Scientist: One leucine on a helix of this DinB family protein is surrounded by side chains from two helices of an 87-residue minibinder.

The target sequence is: MEIQNQLLVHAVKAIAYRFSKATMGSKADFGNFAISTPARTPNEIIRHMFDLAVKSRSLLTEGHFNVAYPNALDFEGERERLLRGLEDLATVLQLRAIDVDTSKKLLQGPILDMTTHVGQIAMLNGLHGNKIPGESYYDSVVE

The starting binder is: GLPPADRARRFEAAFTEARRLAKAAIALKQKAGKNVSPLLQRIIDLVGKIFPFRTISPDGQTDAQLAEYQRLLAKLQRMIDEERAAN

Co-folded model of the target and the binder:
Amino acid sequence: MEIQNQLLVHAVKAIAYRFSKATMGSKADFGNFAISTPARTPNEIIRHMFDLAVKSRSLLTEGHFNVAYPNALDFEGERERLLRGLEDLATVLQLRAIDVDTSKKLLQGPILDMTTHVGQIAMLNGLHGNKIPGESYYDSVVE
Amino acid sequence: GLPPADRARRFEAAFTEARRLAKAAIALKQKAGKNVSPLLQRIIDLVGKIFPFRTISPDGQTDAQLAEYQRLLAKLQRMIDEERAAN
Repeated sequence: MEIQNQLLVHAVKAIAYRFSKATMGSKADFGNFAISTPARTPNEIIRHMFDLAVKSRSLLTEGHFNVAYPNALDFEGERERLLRGLEDLATVLQLRAIDVDTSKKLLQGPILDMTTHVGQIAMLNGLHGNKIPGESYYDSVVE
Repeated sequence: GLPPADRARRFEAAFTEARRLAKAAIALKQKAGKNVSPLLQRIIDLVGKIFPFRTISPDGQTDAQLAEYQRLLAKLQRMIDEERAAN
């Protein structure tokens, strides 16, 4: 497997690990928690992350981003769908050749966007009363 | 048609099977390295087509979608078996 593929696969798995931790122990009403009217809720952020993952997969398999924006689900549905979507993206990255230019665009766009959004979810959970314990992610086991 | 809960359960079993087949495809790709056969390329492409079904919520799932998904998995299994026999 080419180096750019190996790095992107690991990045997607690391996002899934961080997201799983950021949503561990979330209270039942967390998905619709709004710190303000214009701010996105956790459900909206997770749905957006899934949209990024599915569009990235569509680029790799079909060569385009023409995928409808996903329907709304409850928090558990949004969480499970994103985790499955990240798994599916990692599977395609393990199977499909990509050139370096495409790998850079996937990294700078959807990968870094989703990473930023995991941080937003962890912060919102803390504001909602569920502080996520600190971790040195360099030392995490991401498989 | 099937009650929605029964159909959802059958979709989940099919998703488990799809994961197994995708892992088999990854193993074939790893063995092939740079020498991807036309059949292996078709296997890789078909794996990409099974993932949209995993985004359909239980309320939106239909018997027709389940039957089509199972047909794609059976096709993927046959193609994997054929690639293994050729190599």

How do they meet?

Colleague: That is target Leu95, against which the binder's Ile26, Lys29, Ile44 and Val47 rest. Binder Phe51 lies nearby, while binder Glu12, Asp45 and Arg54 form salt bridges with target Arg84, Arg96 and Asp88, respectively. Every structure and binding effect we discuss is computed, not measured.

Scientist: The first round is G60E, at a loop glycine with no steady target contact. What happens?

Colleague: The predicted effect is large and positive, so this becomes the parent sequence, the basis for further replacements. Glu60 hydrogen-bonds to target Asn71, probably anchoring the loop. Contacts with target Arg84 also change: binder Phe15 and the Arg54 backbone engage it, while Glu12 lets go.

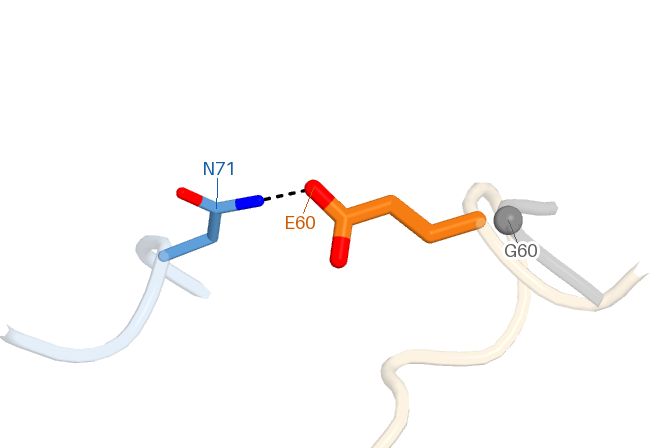
G60E beside target Asn71, with the old side chain gray, the new one orange and target residues blue. Each close-up shows one of several predicted models, with close polar atoms joined by dashes; only those that persist from model to model count as bonds in the text.

Scientist: Next come A25E, F51V and P58E together. Phe51 lies against target Arg57, Thr61, Asp88, Thr91 and Val92, while Ala25 grazes target Leu95 and Pro58 grazes target Leu73.

Colleague: The predicted effect is strongly negative, and the parent sequence stays. The binder cannot be placed reliably, so its contacts are unknown. Valine may be too short to replace the ring, but no single replacement can be blamed.

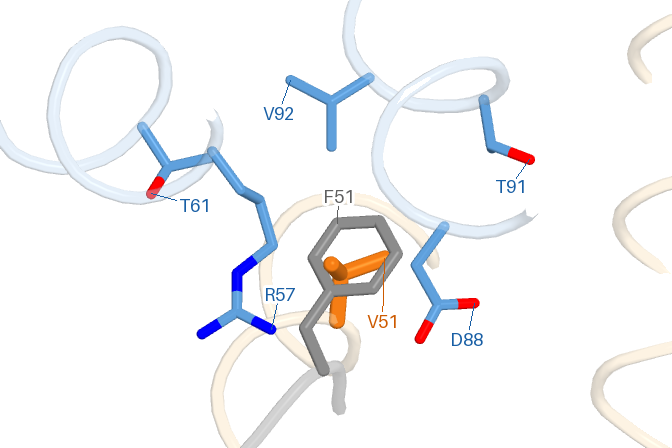
F51V with target Arg57, Thr61, Asp88, Thr91 and Val92.

Scientist: What about S57P? This binder loop serine only brushes target Asn71 and Leu73.

Colleague: Its predicted effect is positive, and it joins the parent sequence. Pro57 settles against target Leu73, binder Thr55 reaches target Arg81, and binder Glu12 regains its salt bridge. Proline may help by stiffening the loop while offering a nonpolar surface.

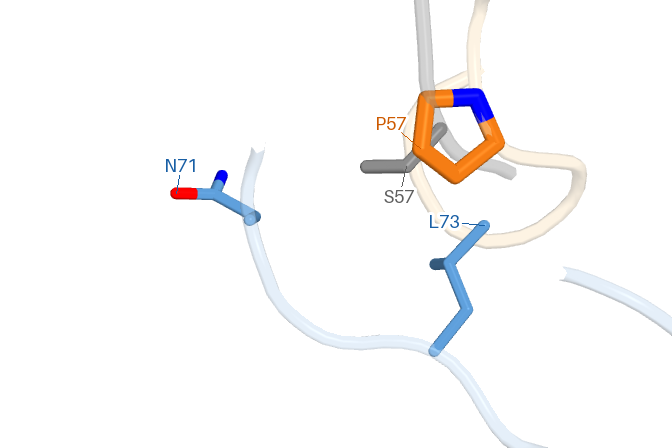
S57P with target Asn71 and Leu73.

Scientist: Now A25E, K29A and V47S. Lys29 and Val47 both rest on target Leu95, which Ala25 just reaches.

Colleague: Together they have a large negative predicted effect. The binder shifts, and none of the new residues keeps a steady target contact. Removing nonpolar surface around target Leu95 is a likely cause, though the individual contributions cannot be separated.

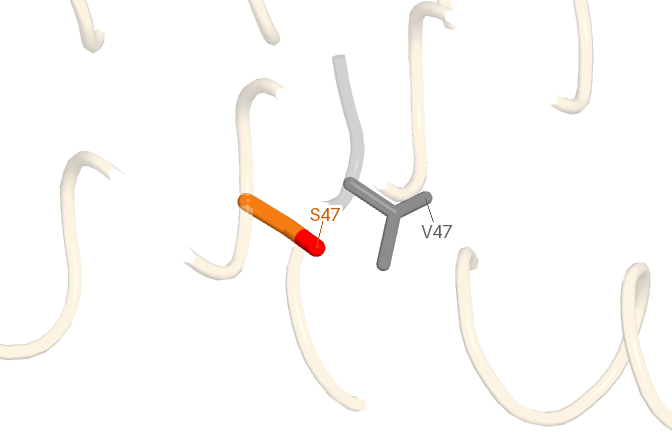
V47S, with the old binder laid onto the new pose and no target residue close enough to draw.

Scientist: And F51L alone? In the current parent sequence, the ring touches target Arg57, Asp88, Thr91 and Val92.

Colleague: The predicted effect is neutral, so phenylalanine stays. Leu51 loses target Val92 but keeps the others, and binder Pro52 meets target Arg57. An aromatic ring appears unnecessary here.

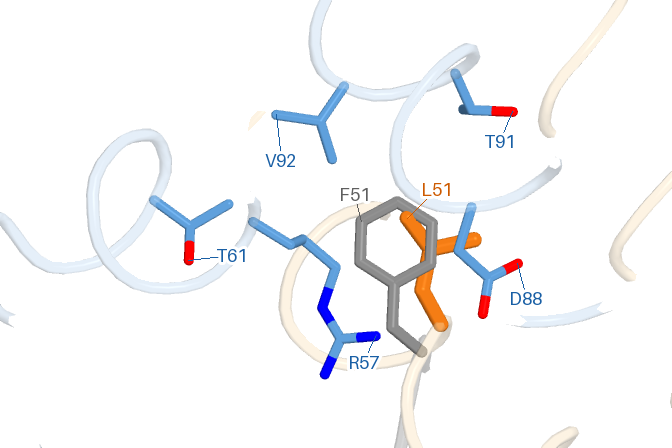
F51L with target Arg57, Thr61, Asp88, Thr91 and Val92.

Scientist: The next round combines R19H, I26F and F51M. Arg19 forms a salt bridge with target Glu87, Ile26 sits against target Thr91, Gln94 and Leu95, and Phe51 has the same neighbours as before.

Colleague: Here the predicted effect is negative by a wide margin. His19 has no steady contact, Phe26 loses target Thr91, and Met51 keeps only target Arg57 and Asp88. The missing charge pair and the poorer fit could both contribute.

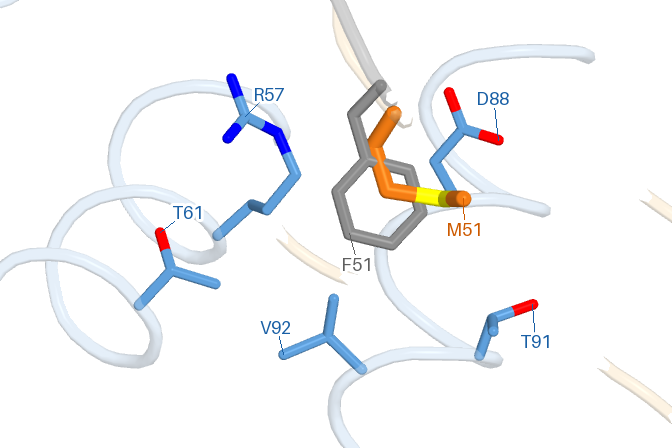
F51M with target Arg57, Thr61, Asp88, Thr91 and Val92.

Scientist: What does D59H do, at a loop aspartate with no lasting target contact?

Colleague: Essentially no change is predicted, and the parent sequence stands. His59 skims target Leu73, perhaps too lightly to matter.

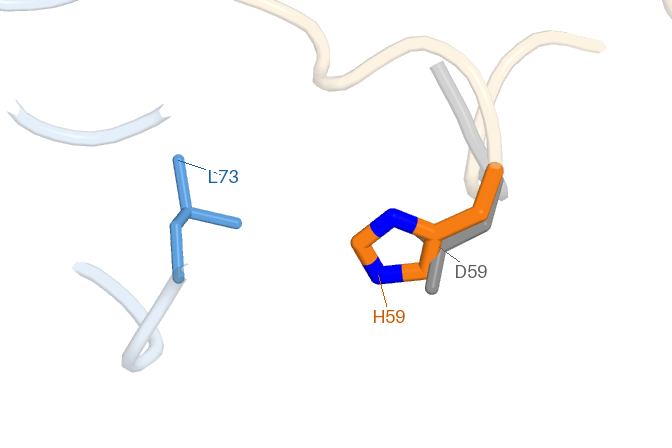
D59H with target Leu73.

Scientist: Then K29I, replacing the first-helix lysine that leans on target Leu95?

Colleague: That has a strongly negative predicted effect. Ile29 hardly reaches target Gln94 and Leu95. Binder Ile26, Ile44 and Glu60 also lose target Thr91, Leu95 and Asn71, respectively. Lysine's long, flexible carbon chain probably provides packing that a shorter, branched side chain cannot, despite being more hydrophobic.

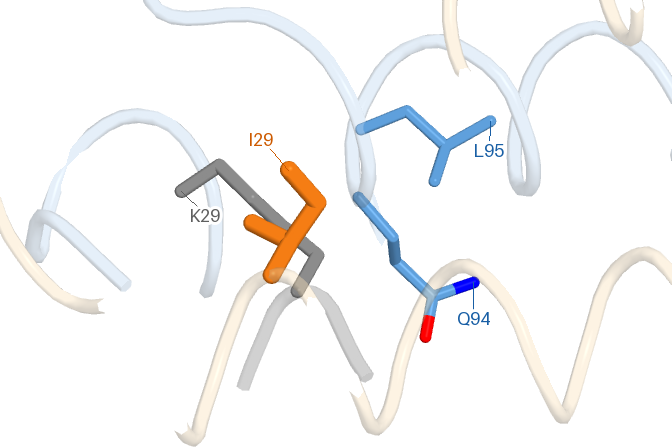
K29I with target Gln94 and Leu95.

Scientist: How about P57V, where the proline rests against target Leu73?

Colleague: The predicted effect is negative. Valine rests there too, so the contacts don't explain it. Proline's constraint on the backbone may be what matters.

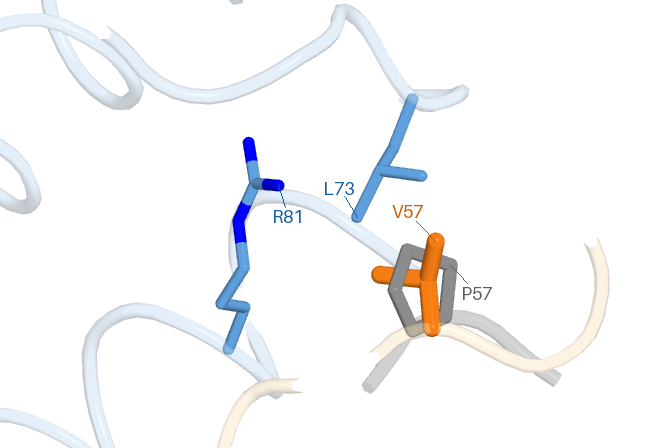
P57V with target Leu73 and Arg81.

Scientist: F15W changes the first-helix ring lying against target Arg84. What follows?

Colleague: A neutral predicted effect, and the replacement is not kept. Trp15 holds the same contact, and binder Lys34 gains a salt bridge with target Glu2. The larger ring seems to add little.

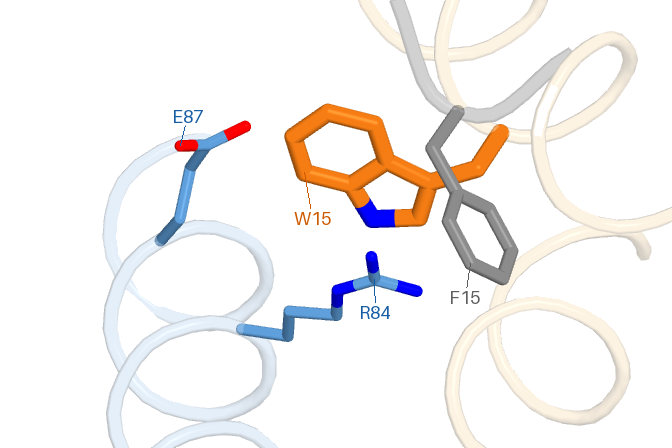
F15W with target Arg84 and Glu87.

Scientist: Next is R54L, in the second helix. Arg54 forms salt bridges with target Glu87 and Asp88 and lies along the latter.

Colleague: The predicted effect is negative, and large. The binder shifts, Leu54 meets target Arg57, and binder Arg19 moves from target Glu87 to Asp88, close to the like charge of target Arg84. Leucine cannot pair with the acids, which probably help position the binder.

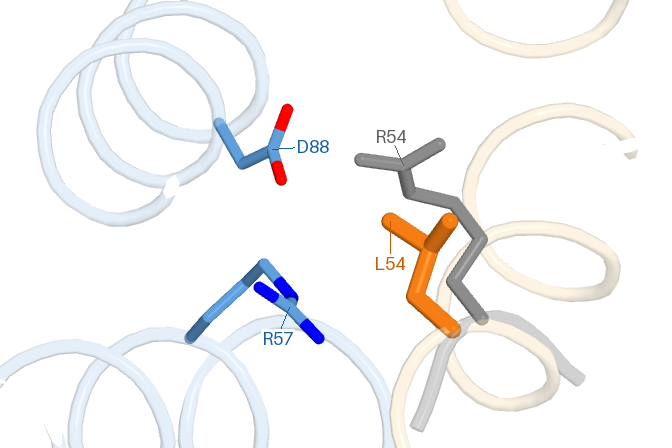
R54L with target Arg57 and Asp88, the old binder laid onto the new pose.

Scientist: And its neighbour, T55L? The threonine touches target Phe50 and Arg81.

Colleague: This round's predicted effect is negative. Leu55 keeps target Phe50 but loses Arg81, and binder Glu60 loses its hydrogen bond to target Asn71. The extra bulk may displace the adjoining loop.

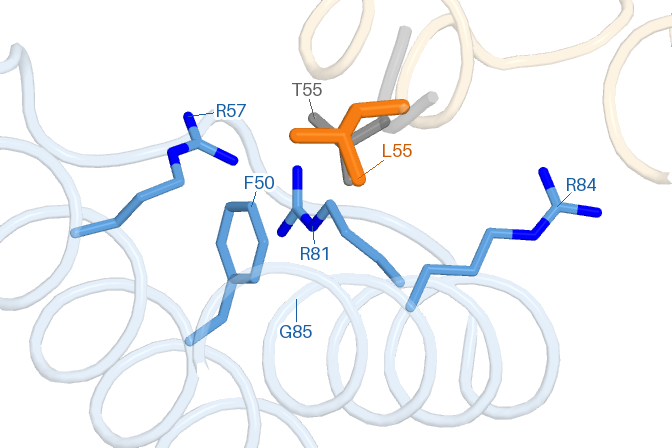
T55L with target Phe50, Arg57, Arg81, Arg84 and Gly85.

Scientist: R54A returns to the arginine paired with target Glu87 and Asp88. How does it fare?

Colleague: A negative effect is predicted, though smaller than with leucine. Ala54 has a backbone hydrogen bond to target Arg84 but no salt bridges, and packing against target Thr91 and Val92 thins. Both replacements suggest that arginine's charge and reach matter.

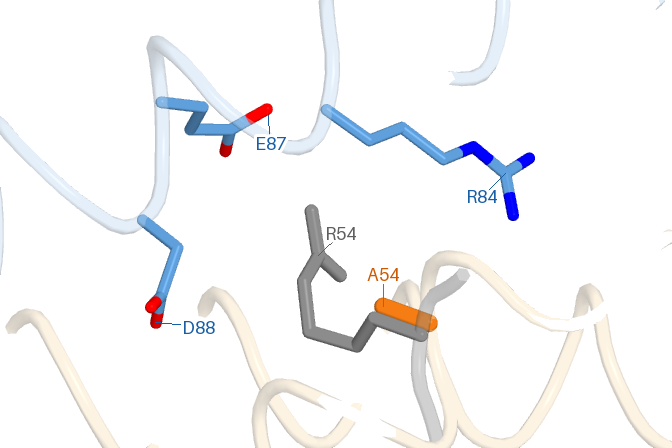
R54A with target Arg84, Glu87 and Asp88.

Scientist: Now F15N, F51L and D59H. Phe15 lies against target Arg84, Phe51 against target Arg57, Asp88, Thr91 and Val92, and Asp59 has no steady partner.

Colleague: The predicted effect is positive, and all three enter the parent sequence. Asn15 only grazes target Arg84, which binder Thr55 now touches. Leu51 gives up target Val92, and His59 brushes target Leu73. Since F51L and D59H are each neutral alone, the gain may come from F15N or from the combination. The contacts offer no clear explanation.

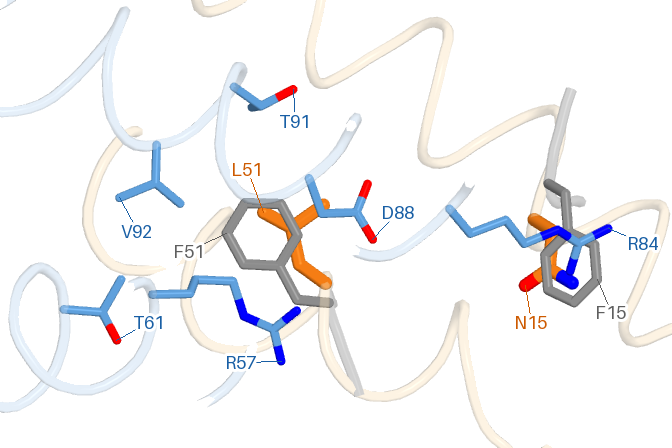
F51L and F15N with target Arg57, Thr61, Arg84, Asp88, Thr91 and Val92.

Scientist: What about L51E, where the leucine sits against target Arg57, Asp88 and Thr91?

Colleague: It comes out negative in the prediction. Glu51 gains a salt bridge with target Arg57, but loses target Thr91 and lies near the like charge of target Asp88. Repulsion and the cost of partly burying a charge probably outweigh the new pairing.

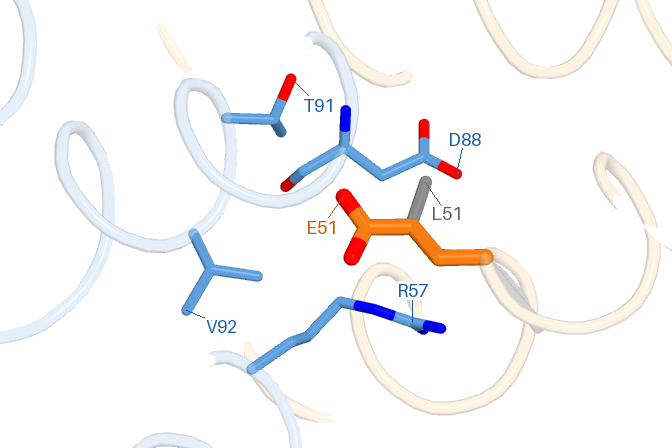
L51E with target Arg57, Asp88, Thr91 and Val92.

Scientist: Then E12A, N15D and H59P. Glu12 forms a salt bridge with target Arg84, Asn15 just reaches that arginine, and His59 skims target Leu73.

Colleague: The net predicted effect is neutral, leaving the parent sequence in place. Ala12 and Pro59 make no steady contact, while Asp15 takes up a salt bridge with target Arg84. One acid may be substituting for another.

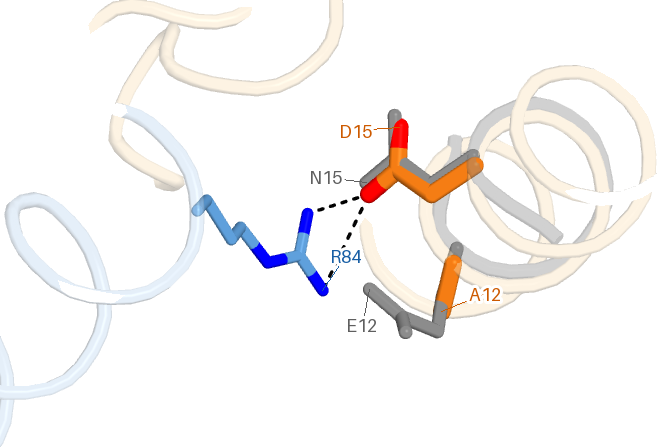
N15D and E12A with target Arg84.

Scientist: And N35D, at a loop asparagine without a steady target contact?

Colleague: The prediction is about unchanged, so it is not carried forward. Asp35 finds no partner either, which probably explains why.

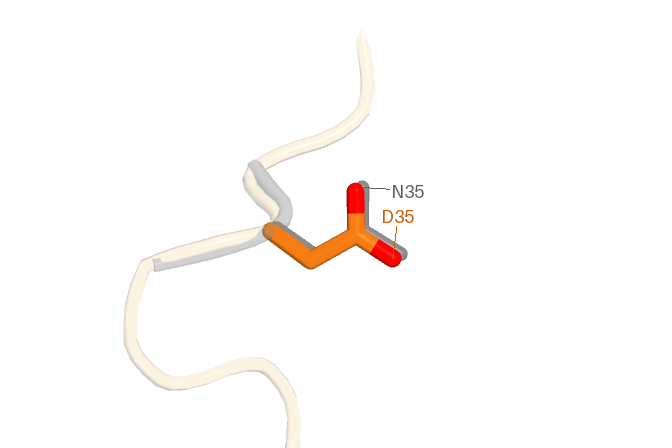
N35D, with no target residue close enough to draw.

Scientist: Which design is best overall?

Colleague: The one carrying F15N, F51L, S57P, D59H and G60E. Relative to the start, the predicted effect is large and positive, and the interface is modelled with confidence.

Its sequence is: GLPPADRARRFEAANTEARRLAKAAIALKQKAGKNVSPLLQRIIDLVGKILPFRTIPPHEQTDAQLAEYQRLLAKLQRMIDEERAAN

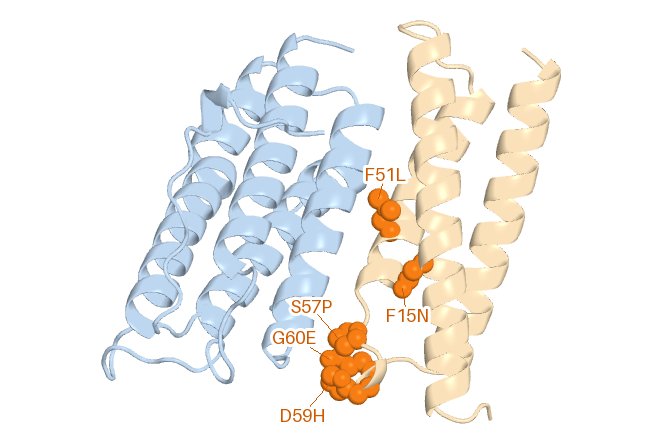
The whole final complex, with the target pale blue, the binder pale orange and side chains that differ from the start as orange spheres.

Scientist: So what does this target want from a binder?

Colleague: The predictions favor nonpolar packing around target Leu95, supplied by binder Ile26, Ile44, Val47 and the long chain of Lys29. Binder position 51 suits leucine or phenylalanine. Target Glu87 and Asp88 favor arginine at binder position 54, with Arg19 alongside. Binder acids face target Arg84 and Arg96, though no round isolates their value. Further along the binder, the predictions favor a compact Thr55, a rigid Pro57 against target Leu73, and Glu60 reaching target Asn71.

Binder positions 15, 35 and 59 appear more tolerant. The predictions argue against an acid at 51, leucine or alanine at 54, leucine at 55, valine at 57 and isoleucine at 29. Added hydrophobicity is not expected to help when it costs reach, charge pairing or loop shape.